The starting design was an 89-residue minibinder that laid two helices against a largely helical phage protein, its target.

Target sequence: MTRVNKTVNNLKRVWQQLDDASGAVYNALENLAQMTDLDQKIKRQVDMIDVTRIDGLKQEIEEMIKEKGGNVND

Starting binder sequence: SPLEILKSMIENILDEIEDQIDKLEDQVKKIPDNNDDMFKQIDKLRDIIDQLYDFVDKLDDVIDSFAGVTGSRKRRRKRRRRRRRRLLQ

Modelled complex:
Amino acid sequence: MTRVNKTVNNLKRVWQQLDDASGAVYNALENLAQMTDLDQKIKRQVDMIDVTRIDGLKQEIEEMIKEKGGNVND
Amino acid sequence: SPLEILKSMIENILDEIEDQIDKLEDQVKKIPDNNDDMFKQIDKLRDIIDQLYDFVDKLDDVIDSFAGVTGSRKRRRKRRRRRRRRLLQ
């Protein structure tokens, strides 16, 4: 019980850091995309910054938490 | 260990994102005027990436205190990416 709770809490901390970072990167990229109306090279380069791999890691962490009997939202 | 695998996956993703940020900055430098706002957003991206690298470094300390592994401190000297960060403005 207590050792499982420590592992789940560590996984939730990782999940939270990734979620905060994903949101902040997404906001900065959206701001950049709005600034690049006429420059297709810069717009293409902004599109190359792929934050979806961070979202994939968040999903893997959610599954690890579930395997330990926890839930990321509790 | 699941946390060490997760740490490695985070570091690989951060390296790839940082490489793309470098390429973006190179393109923005070619614009002759009015790009200060773009550099501000690029600096925000770099700050976020730096915060994740710092978190990953602290994750080693959490793993060590949780697992009690005797050899784990040997990895704290492998942070060439931190030295590269000090060269950016």

On the binder's first helix, Leu6, Met9, Ile13, Ile17, Leu24 and Val28 formed a nonpolar stripe along the target from Ile61 back to Ile42, and Glu16 made a salt bridge with target Arg53. On the second helix, Met38, Leu45, Ile48, Leu52, Phe55 and Leu59 followed the target from Met35 back to Val14. All structures and effects on binding described here were computed, not measured. Each trial altered the best design so far, called the template, and its substitutions were kept only if they improved on it.

The first trial, I48Q/L52G, changed two residues on the second helix: Ile48, which lay against target Ala21, Ala24 and Val25, and Leu52, which also touched Ala21. The pair was predicted to be deleterious. Gln48 still reached target Ala24 and Val25, but Gly52 had no lasting partner, and two contacts on the first helix disappeared. Glycine removes a side chain and tends to destabilize helices, making it a plausible cause, although its effect was not separated from that of the glutamine.

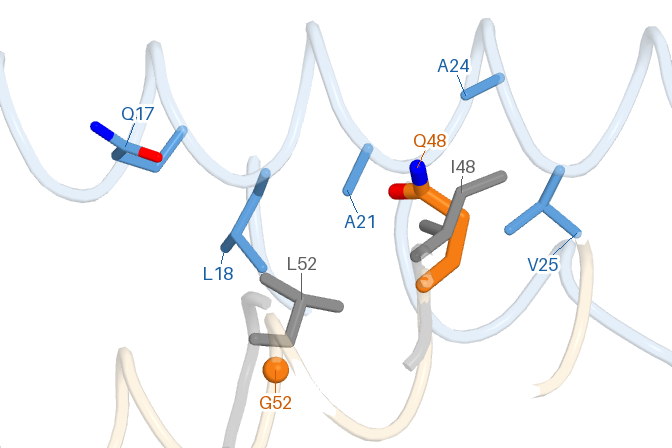
I48Q/L52G beside target Gln17, Leu18, Ala21, Ala24 and Val25, with old side chains in gray, new ones in orange and target residues in blue. Throughout, dashed lines are the polar contacts of just the one model drawn; the text goes by what most predictions agree on, which may be fewer bonds.

In trial 2, D37F replaced an aspartate on the second helix that rested against target Met35. Predicted affinity was essentially unchanged. The ring touched target Asn31 as well as Met35, while binder Gln41 lost its contact with Met35, so the substitution may only have redistributed the packing.

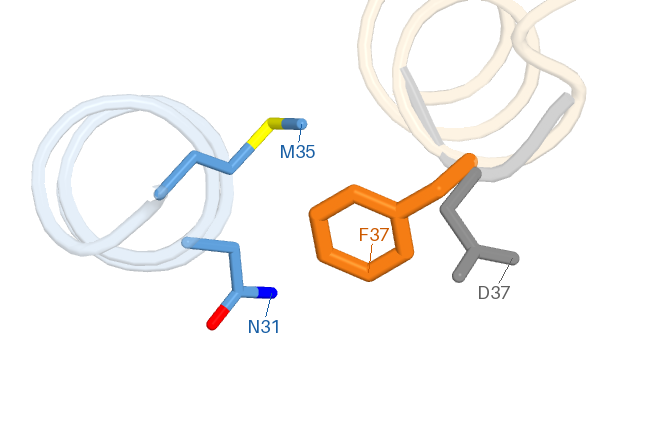
D37F with target Asn31 and Met35.

Trial 3 made the substitution I31Q in the loop between the binder's helices, where Ile31 touched target Ile42. It was predicted to be beneficial and entered the template. Gln31 kept that contact and added a hydrogen bond to target Asp39. Glutamine probably suited this mixed surface because its methylene groups can lie against a nonpolar neighbor while its amide reaches a polar one.

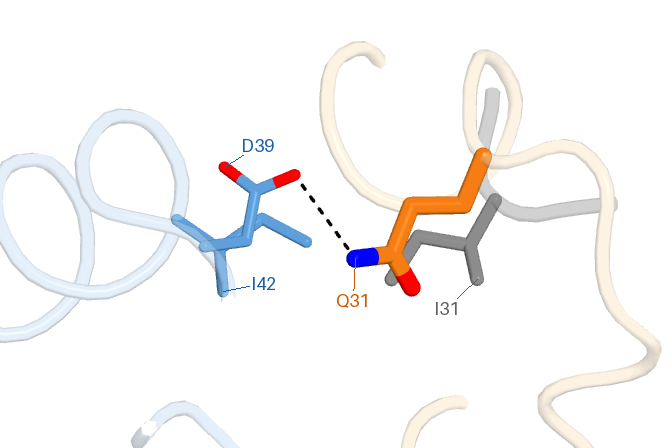
I31Q with target Asp39 and Ile42.

Trial 4 combined I17M/L24E on the first helix, where Ile17 contacted target Ile54 and Leu24 contacted target Gln45 and Val46. Predicted affinity was far lower, and the binder could not be placed reliably on the target. A charge forced against the target's nonpolar Val46 was one possible cause, but this trial could not distinguish the two substitutions.

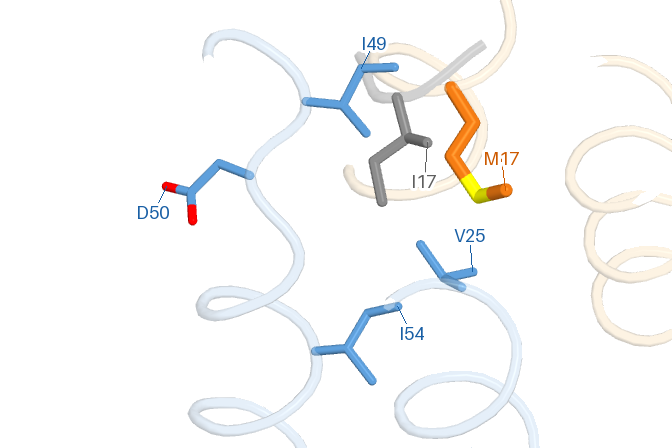
I17M, with the variant superimposed on the earlier design's pose, near target Val25, Ile49, Asp50 and Ile54.

Trial 5, I17M/F66H, paired the same methionine with a change to Phe66, which lay against target Lys6 and Asn10. The combination was predicted to be neutral. Met17 reached target Val25 as well as Ile54, whereas His66 made no persistent contact. Because methionine was tolerated here, L24E became the likelier source of the loss in trial 4.

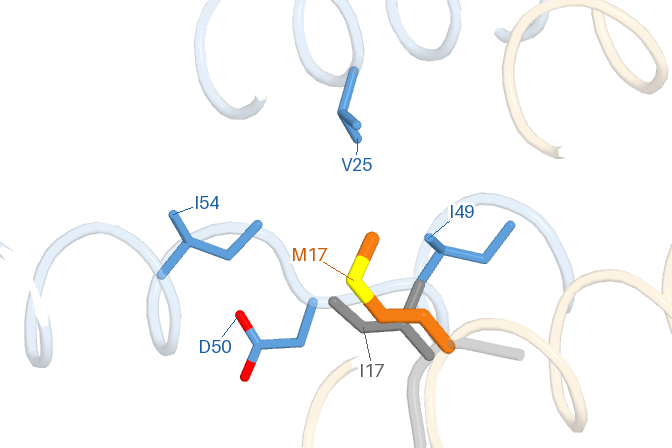
I17M among target Val25, Ile49, Asp50 and Ile54.

In trial 6, L59Q altered a second-helix leucine that touched target Val14. Predicted affinity stayed about level. Gln59 still lay against that valine, suggesting that the contact did not require a wholly nonpolar side chain.

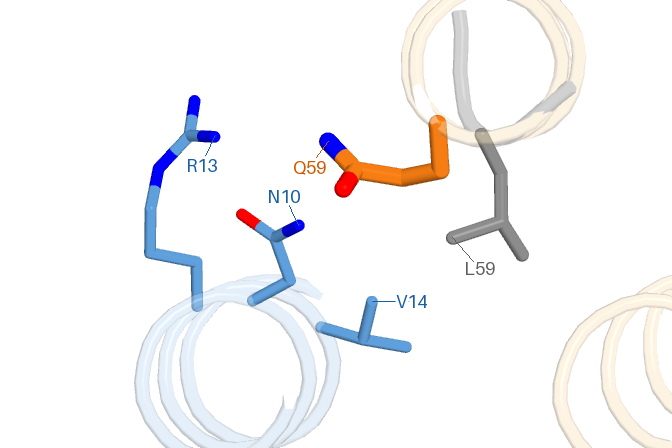
L59Q with target Asn10, Arg13 and Val14.

Trial 7 introduced M38H early in the second helix, where Met38 met target Leu32, Met35 and Thr36. The substitution was predicted to be deleterious. The binder adopted a different pose, in which His38 had no stable contact with the target. A rigid, polar ring may have been hard to accommodate on this mostly nonpolar patch.

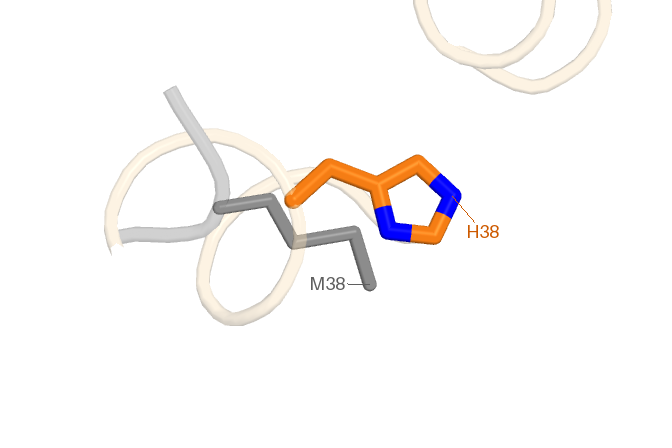
M38H, with the old binder superimposed on the new pose and no target residue near enough to be drawn.

Trial 8, I13K, changed a first-helix isoleucine that sat against target Arg53 and Leu57. Predicted affinity fell sharply, and no dependable bound arrangement emerged. Lysine would have put a positive charge beside the arginine while removing a compact nonpolar partner for the leucine, and both effects probably counted.

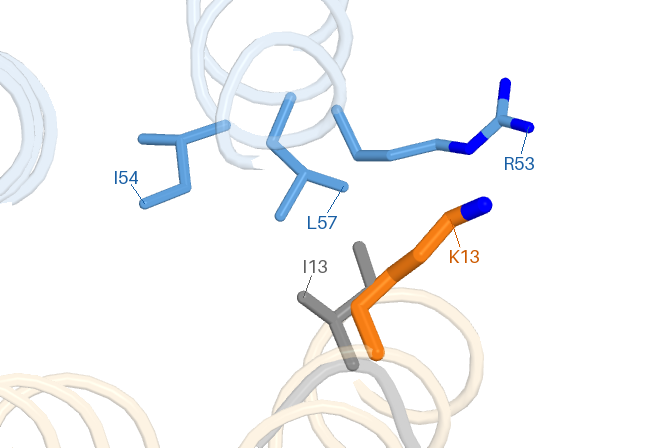
I13K with target Arg53, Ile54 and Leu57.

In trial 9, I21D replaced a first-helix residue that only grazed target Ile49. The change was predicted to be neutral. Asp21 made no lasting contact, consistent with a peripheral position, yet the binder sat differently. The contacts did not explain why that shift carried no apparent cost.

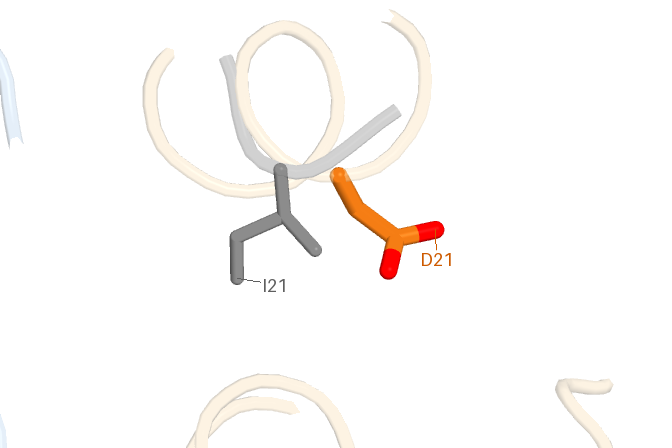
I21D, with the old binder overlaid on the new pose and no target residue within drawing range.

Trial 10 tested L45M on the second helix, where Leu45 faced target Val25, Ala28 and Leu29. Predicted affinity was higher, and L45M joined I31Q in the template. Met45 kept the same three partners, while binder Leu24 gained a contact with target Ile49 and binder Leu52 one with target Leu18. The flexible, unbranched side chain may have let both helices settle more closely.

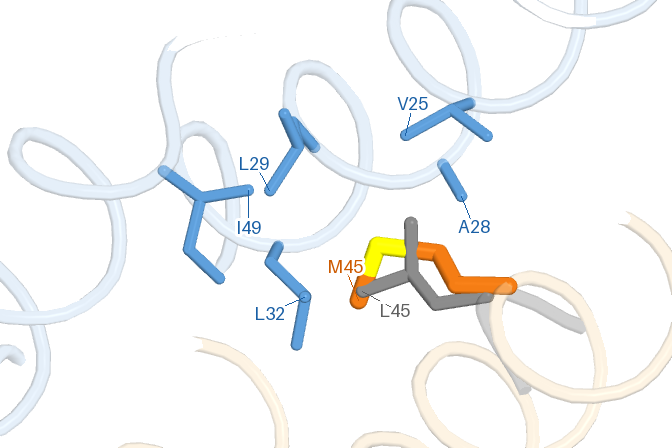
L45M with target Val25, Ala28, Leu29, Leu32 and Ile49.

Trial 11, I13M/L52I, changed one residue on each helix. Ile13 had touched target Arg53 and Leu57, and Leu52 had touched target Gln17, Leu18 and Ala21. The pair was predicted to be strongly deleterious. Met13 added a contact with target Ile54, but binder Ile17 lost its own contact with that residue, and Ile52 retained only target Ala21. Packing thus seemed disturbed on both helices, although neither substitution changed the nonpolar character of its site.

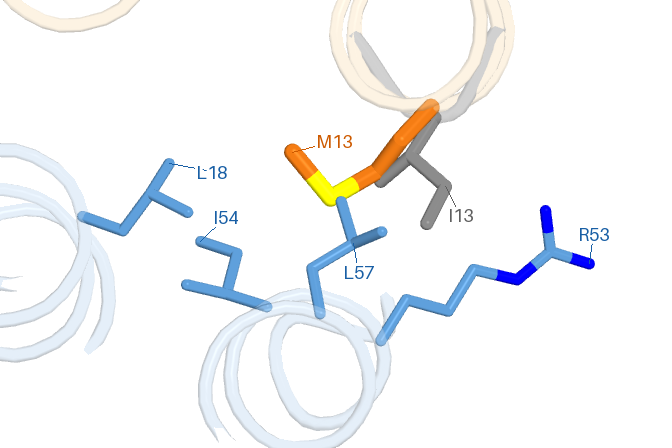
I13M with target Leu18, Arg53, Ile54 and Leu57.

In trial 12, I10Y replaced a first-helix isoleucine in contact with target Leu57. Predicted affinity was much lower. Tyr10 reached target Leu18 as well, but binder Leu52 lost target Gln17 and Leu18, and binder Phe55 lost target Arg13. The large ring probably intruded on space that the second helix needed.

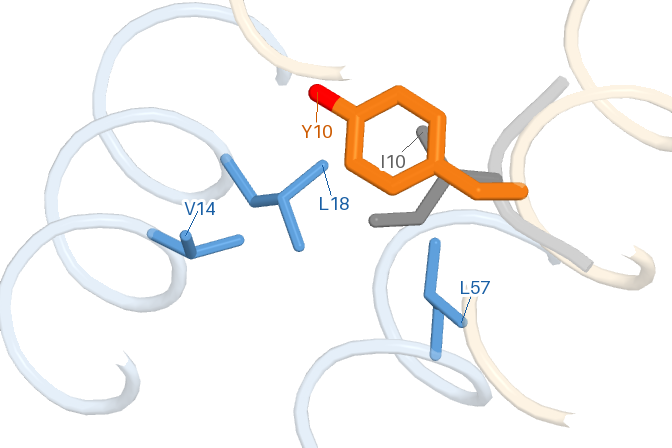
I10Y with target Val14, Leu18 and Leu57.

Trial 13 examined L52I alone, at the leucine lying against target Gln17, Leu18 and Ala21. It was predicted to be deleterious. Ile52 kept the latter two partners but lost Gln17, perhaps because isoleucine branches nearer the backbone and fills the site differently. The penalty was smaller than in trial 11, implying that I13M had added to the loss there.

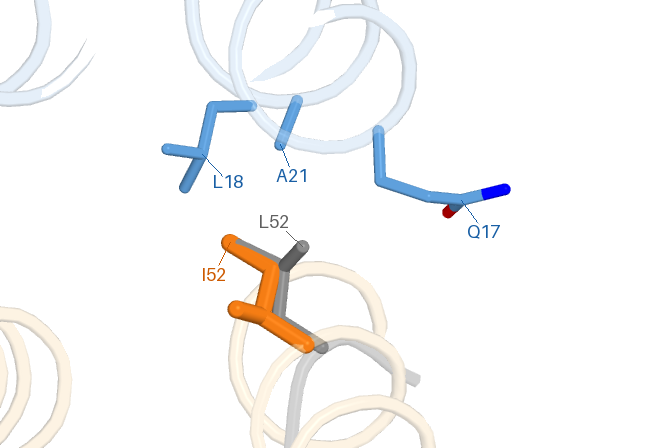
L52I with target Gln17, Leu18 and Ala21.

Trial 14 applied L24M to the first-helix leucine that contacted target Gln45, Val46 and Ile49. A large drop in predicted affinity followed. Met24 kept all three partners and also reached target Leu32, so the contacts did not account for the result. Together with trial 4, it suggested that this site favored the particular shape of leucine.

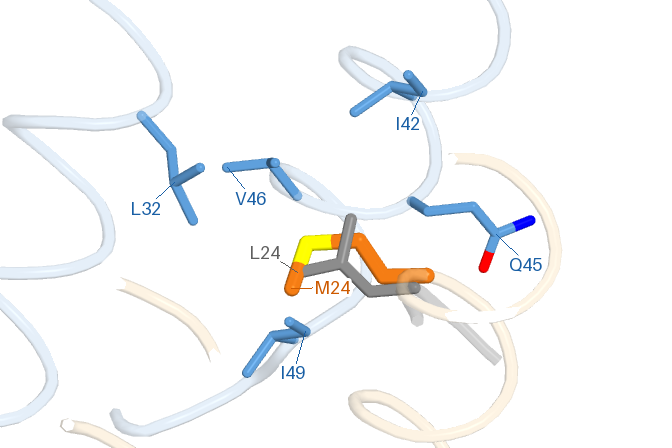
L24M with target Leu32, Ile42, Gln45, Val46 and Ile49.

In trial 15, F55Q replaced a second-helix ring that lay across target Arg13, Val14 and Gln17. The substitution was predicted to be beneficial and was carried forward. Gln55 stayed against target Gln17 and formed hydrogen bonds with target Arg13, including one involving the backbone. Binder Lys58 also gained a contact with that arginine, and binder Leu3 and Val62 reached target Thr7. An amide probably matched this partly polar surface better than a bulky ring did.

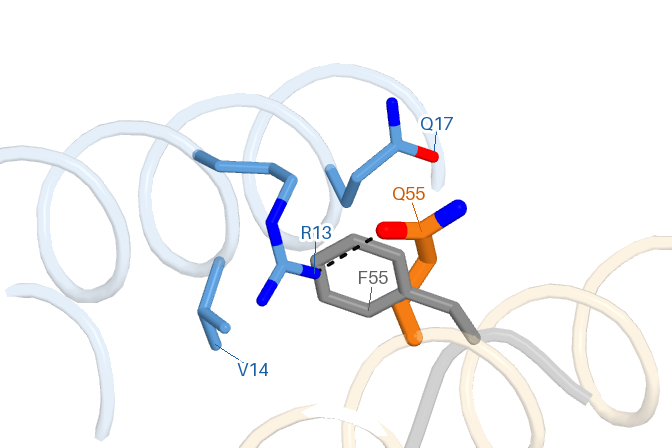
F55Q with target Arg13, Val14 and Gln17.

Trial 16, L52Y, returned to the leucine facing target Gln17, Leu18 and Ala21. Predicted affinity was far lower. Tyr52 lost target Ala21, and the hydrogen bonds between binder Gln55 and target Arg13 disappeared. Tyrosine was probably too large to sit close to the alanine. With the glycine and isoleucine variants, this pointed to a site selective for both size and shape.

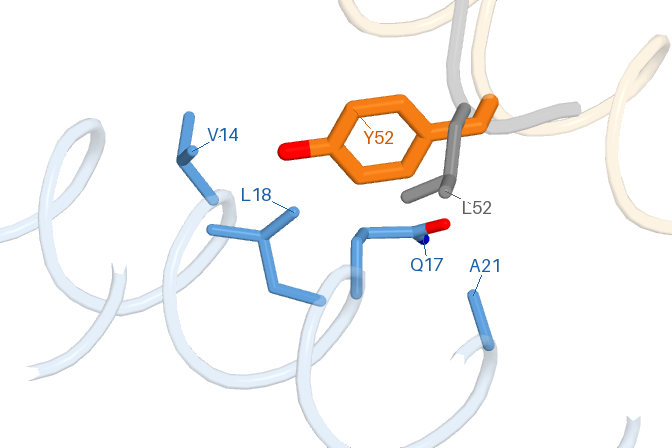
L52Y with target Val14, Gln17, Leu18 and Ala21.

Trial 17 placed S65E near the end of the second helix, where Ser65 brushed target Arg3. The effect was predicted to be neutral. Glu65 formed a salt bridge with target Lys6, while binder Lys58 lost its contact with target Arg13. Ion pairs at the edge of an interface compete with water, which may be why this one brought no net gain.

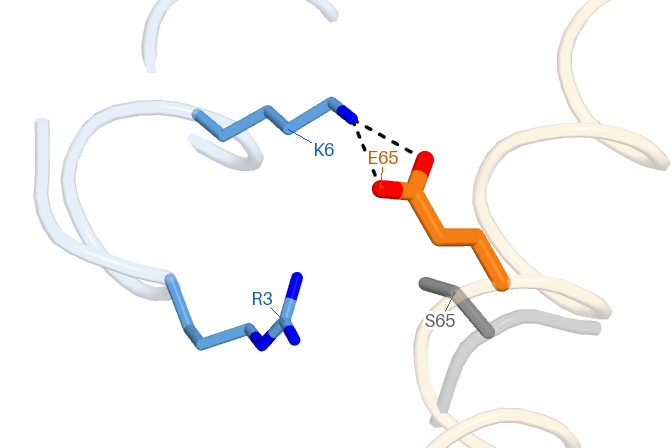
S65E with target Arg3 and Lys6.

Trial 18 combined M38A/I48A on the second helix. Met38 had contacted target Leu32, Met35 and Thr36, and Ile48 had contacted target Ala21, Ala24 and Val25. Predicted affinity was higher, and both substitutions entered the template. Ala38 only skimmed the target, and Ala48 kept just target Ala21. Elsewhere, binder Gln20 gained a hydrogen bond to the backbone of target Met48 and binder Gln27 met target Lys41 and Ile42, although binder Gln55 lost its hydrogen bonds and binder Leu24 lost target Ile49. Small, helix-favoring side chains may have allowed a better overall seating, but neither alanine was tested alone.

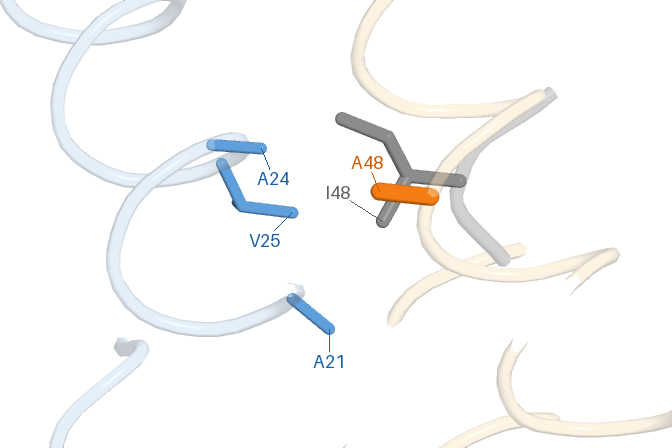
I48A with target Ala21, Ala24 and Val25.

The best design therefore carried I31Q/M38A/L45M/I48A/F55Q. Its predicted affinity was far higher than that of the starting design, and its interface was modelled with confidence.

Final binder sequence: SPLEILKSMIENILDEIEDQIDKLEDQVKKQPDNNDDAFKQIDKMRDAIDQLYDQVDKLDDVIDSFAGVTGSRKRRRKRRRRRRRRLLQ

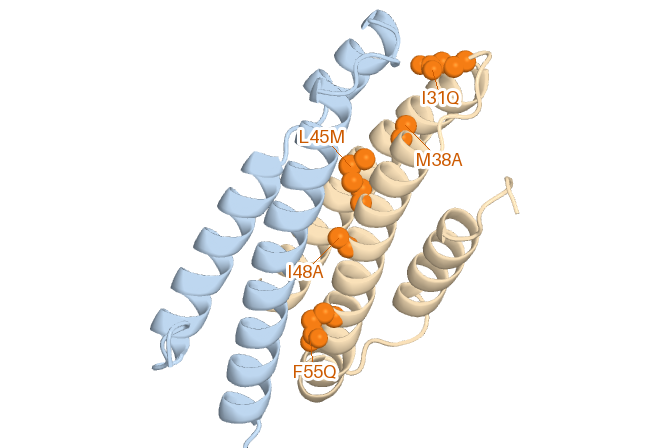
The whole final complex, with the target in pale blue, the binder in pale orange and side chains that differ from the start as orange spheres.

Against this target, the predictions favored a closely fitted aliphatic core. On the binder's first helix, that meant Ile10 and Ile13 against target Leu57, isoleucine or methionine at position 17 against target Ile54, and Leu24 against target Val46, alongside the unaltered salt bridge from Glu16 to target Arg53. On the second helix, it meant Met45 against target Val25, Ala28 and Leu29, Leu52 against target Leu18 and Ala21, and alanines, taken as a pair, at positions 38 and 48. Where the surface mixed polar and nonpolar groups, glutamine was preferred: at binder position 31, near target Ile42 and the acidic loop before it, and at position 55, near target Arg13 and Gln17.

The predictions disfavored lysine at binder position 13 and probably glutamate at 24, tyrosine at 10 or 52, and histidine at 38. Even conservative replacements at 24 and 52, and probably at 13, were costly. Binder positions 21, 37, 59, 65 and 66 tolerated the changes tried without benefiting from them. An added contact was thus a poor guide on its own, and what appeared to matter was whether a side chain let both helices sit well on the target.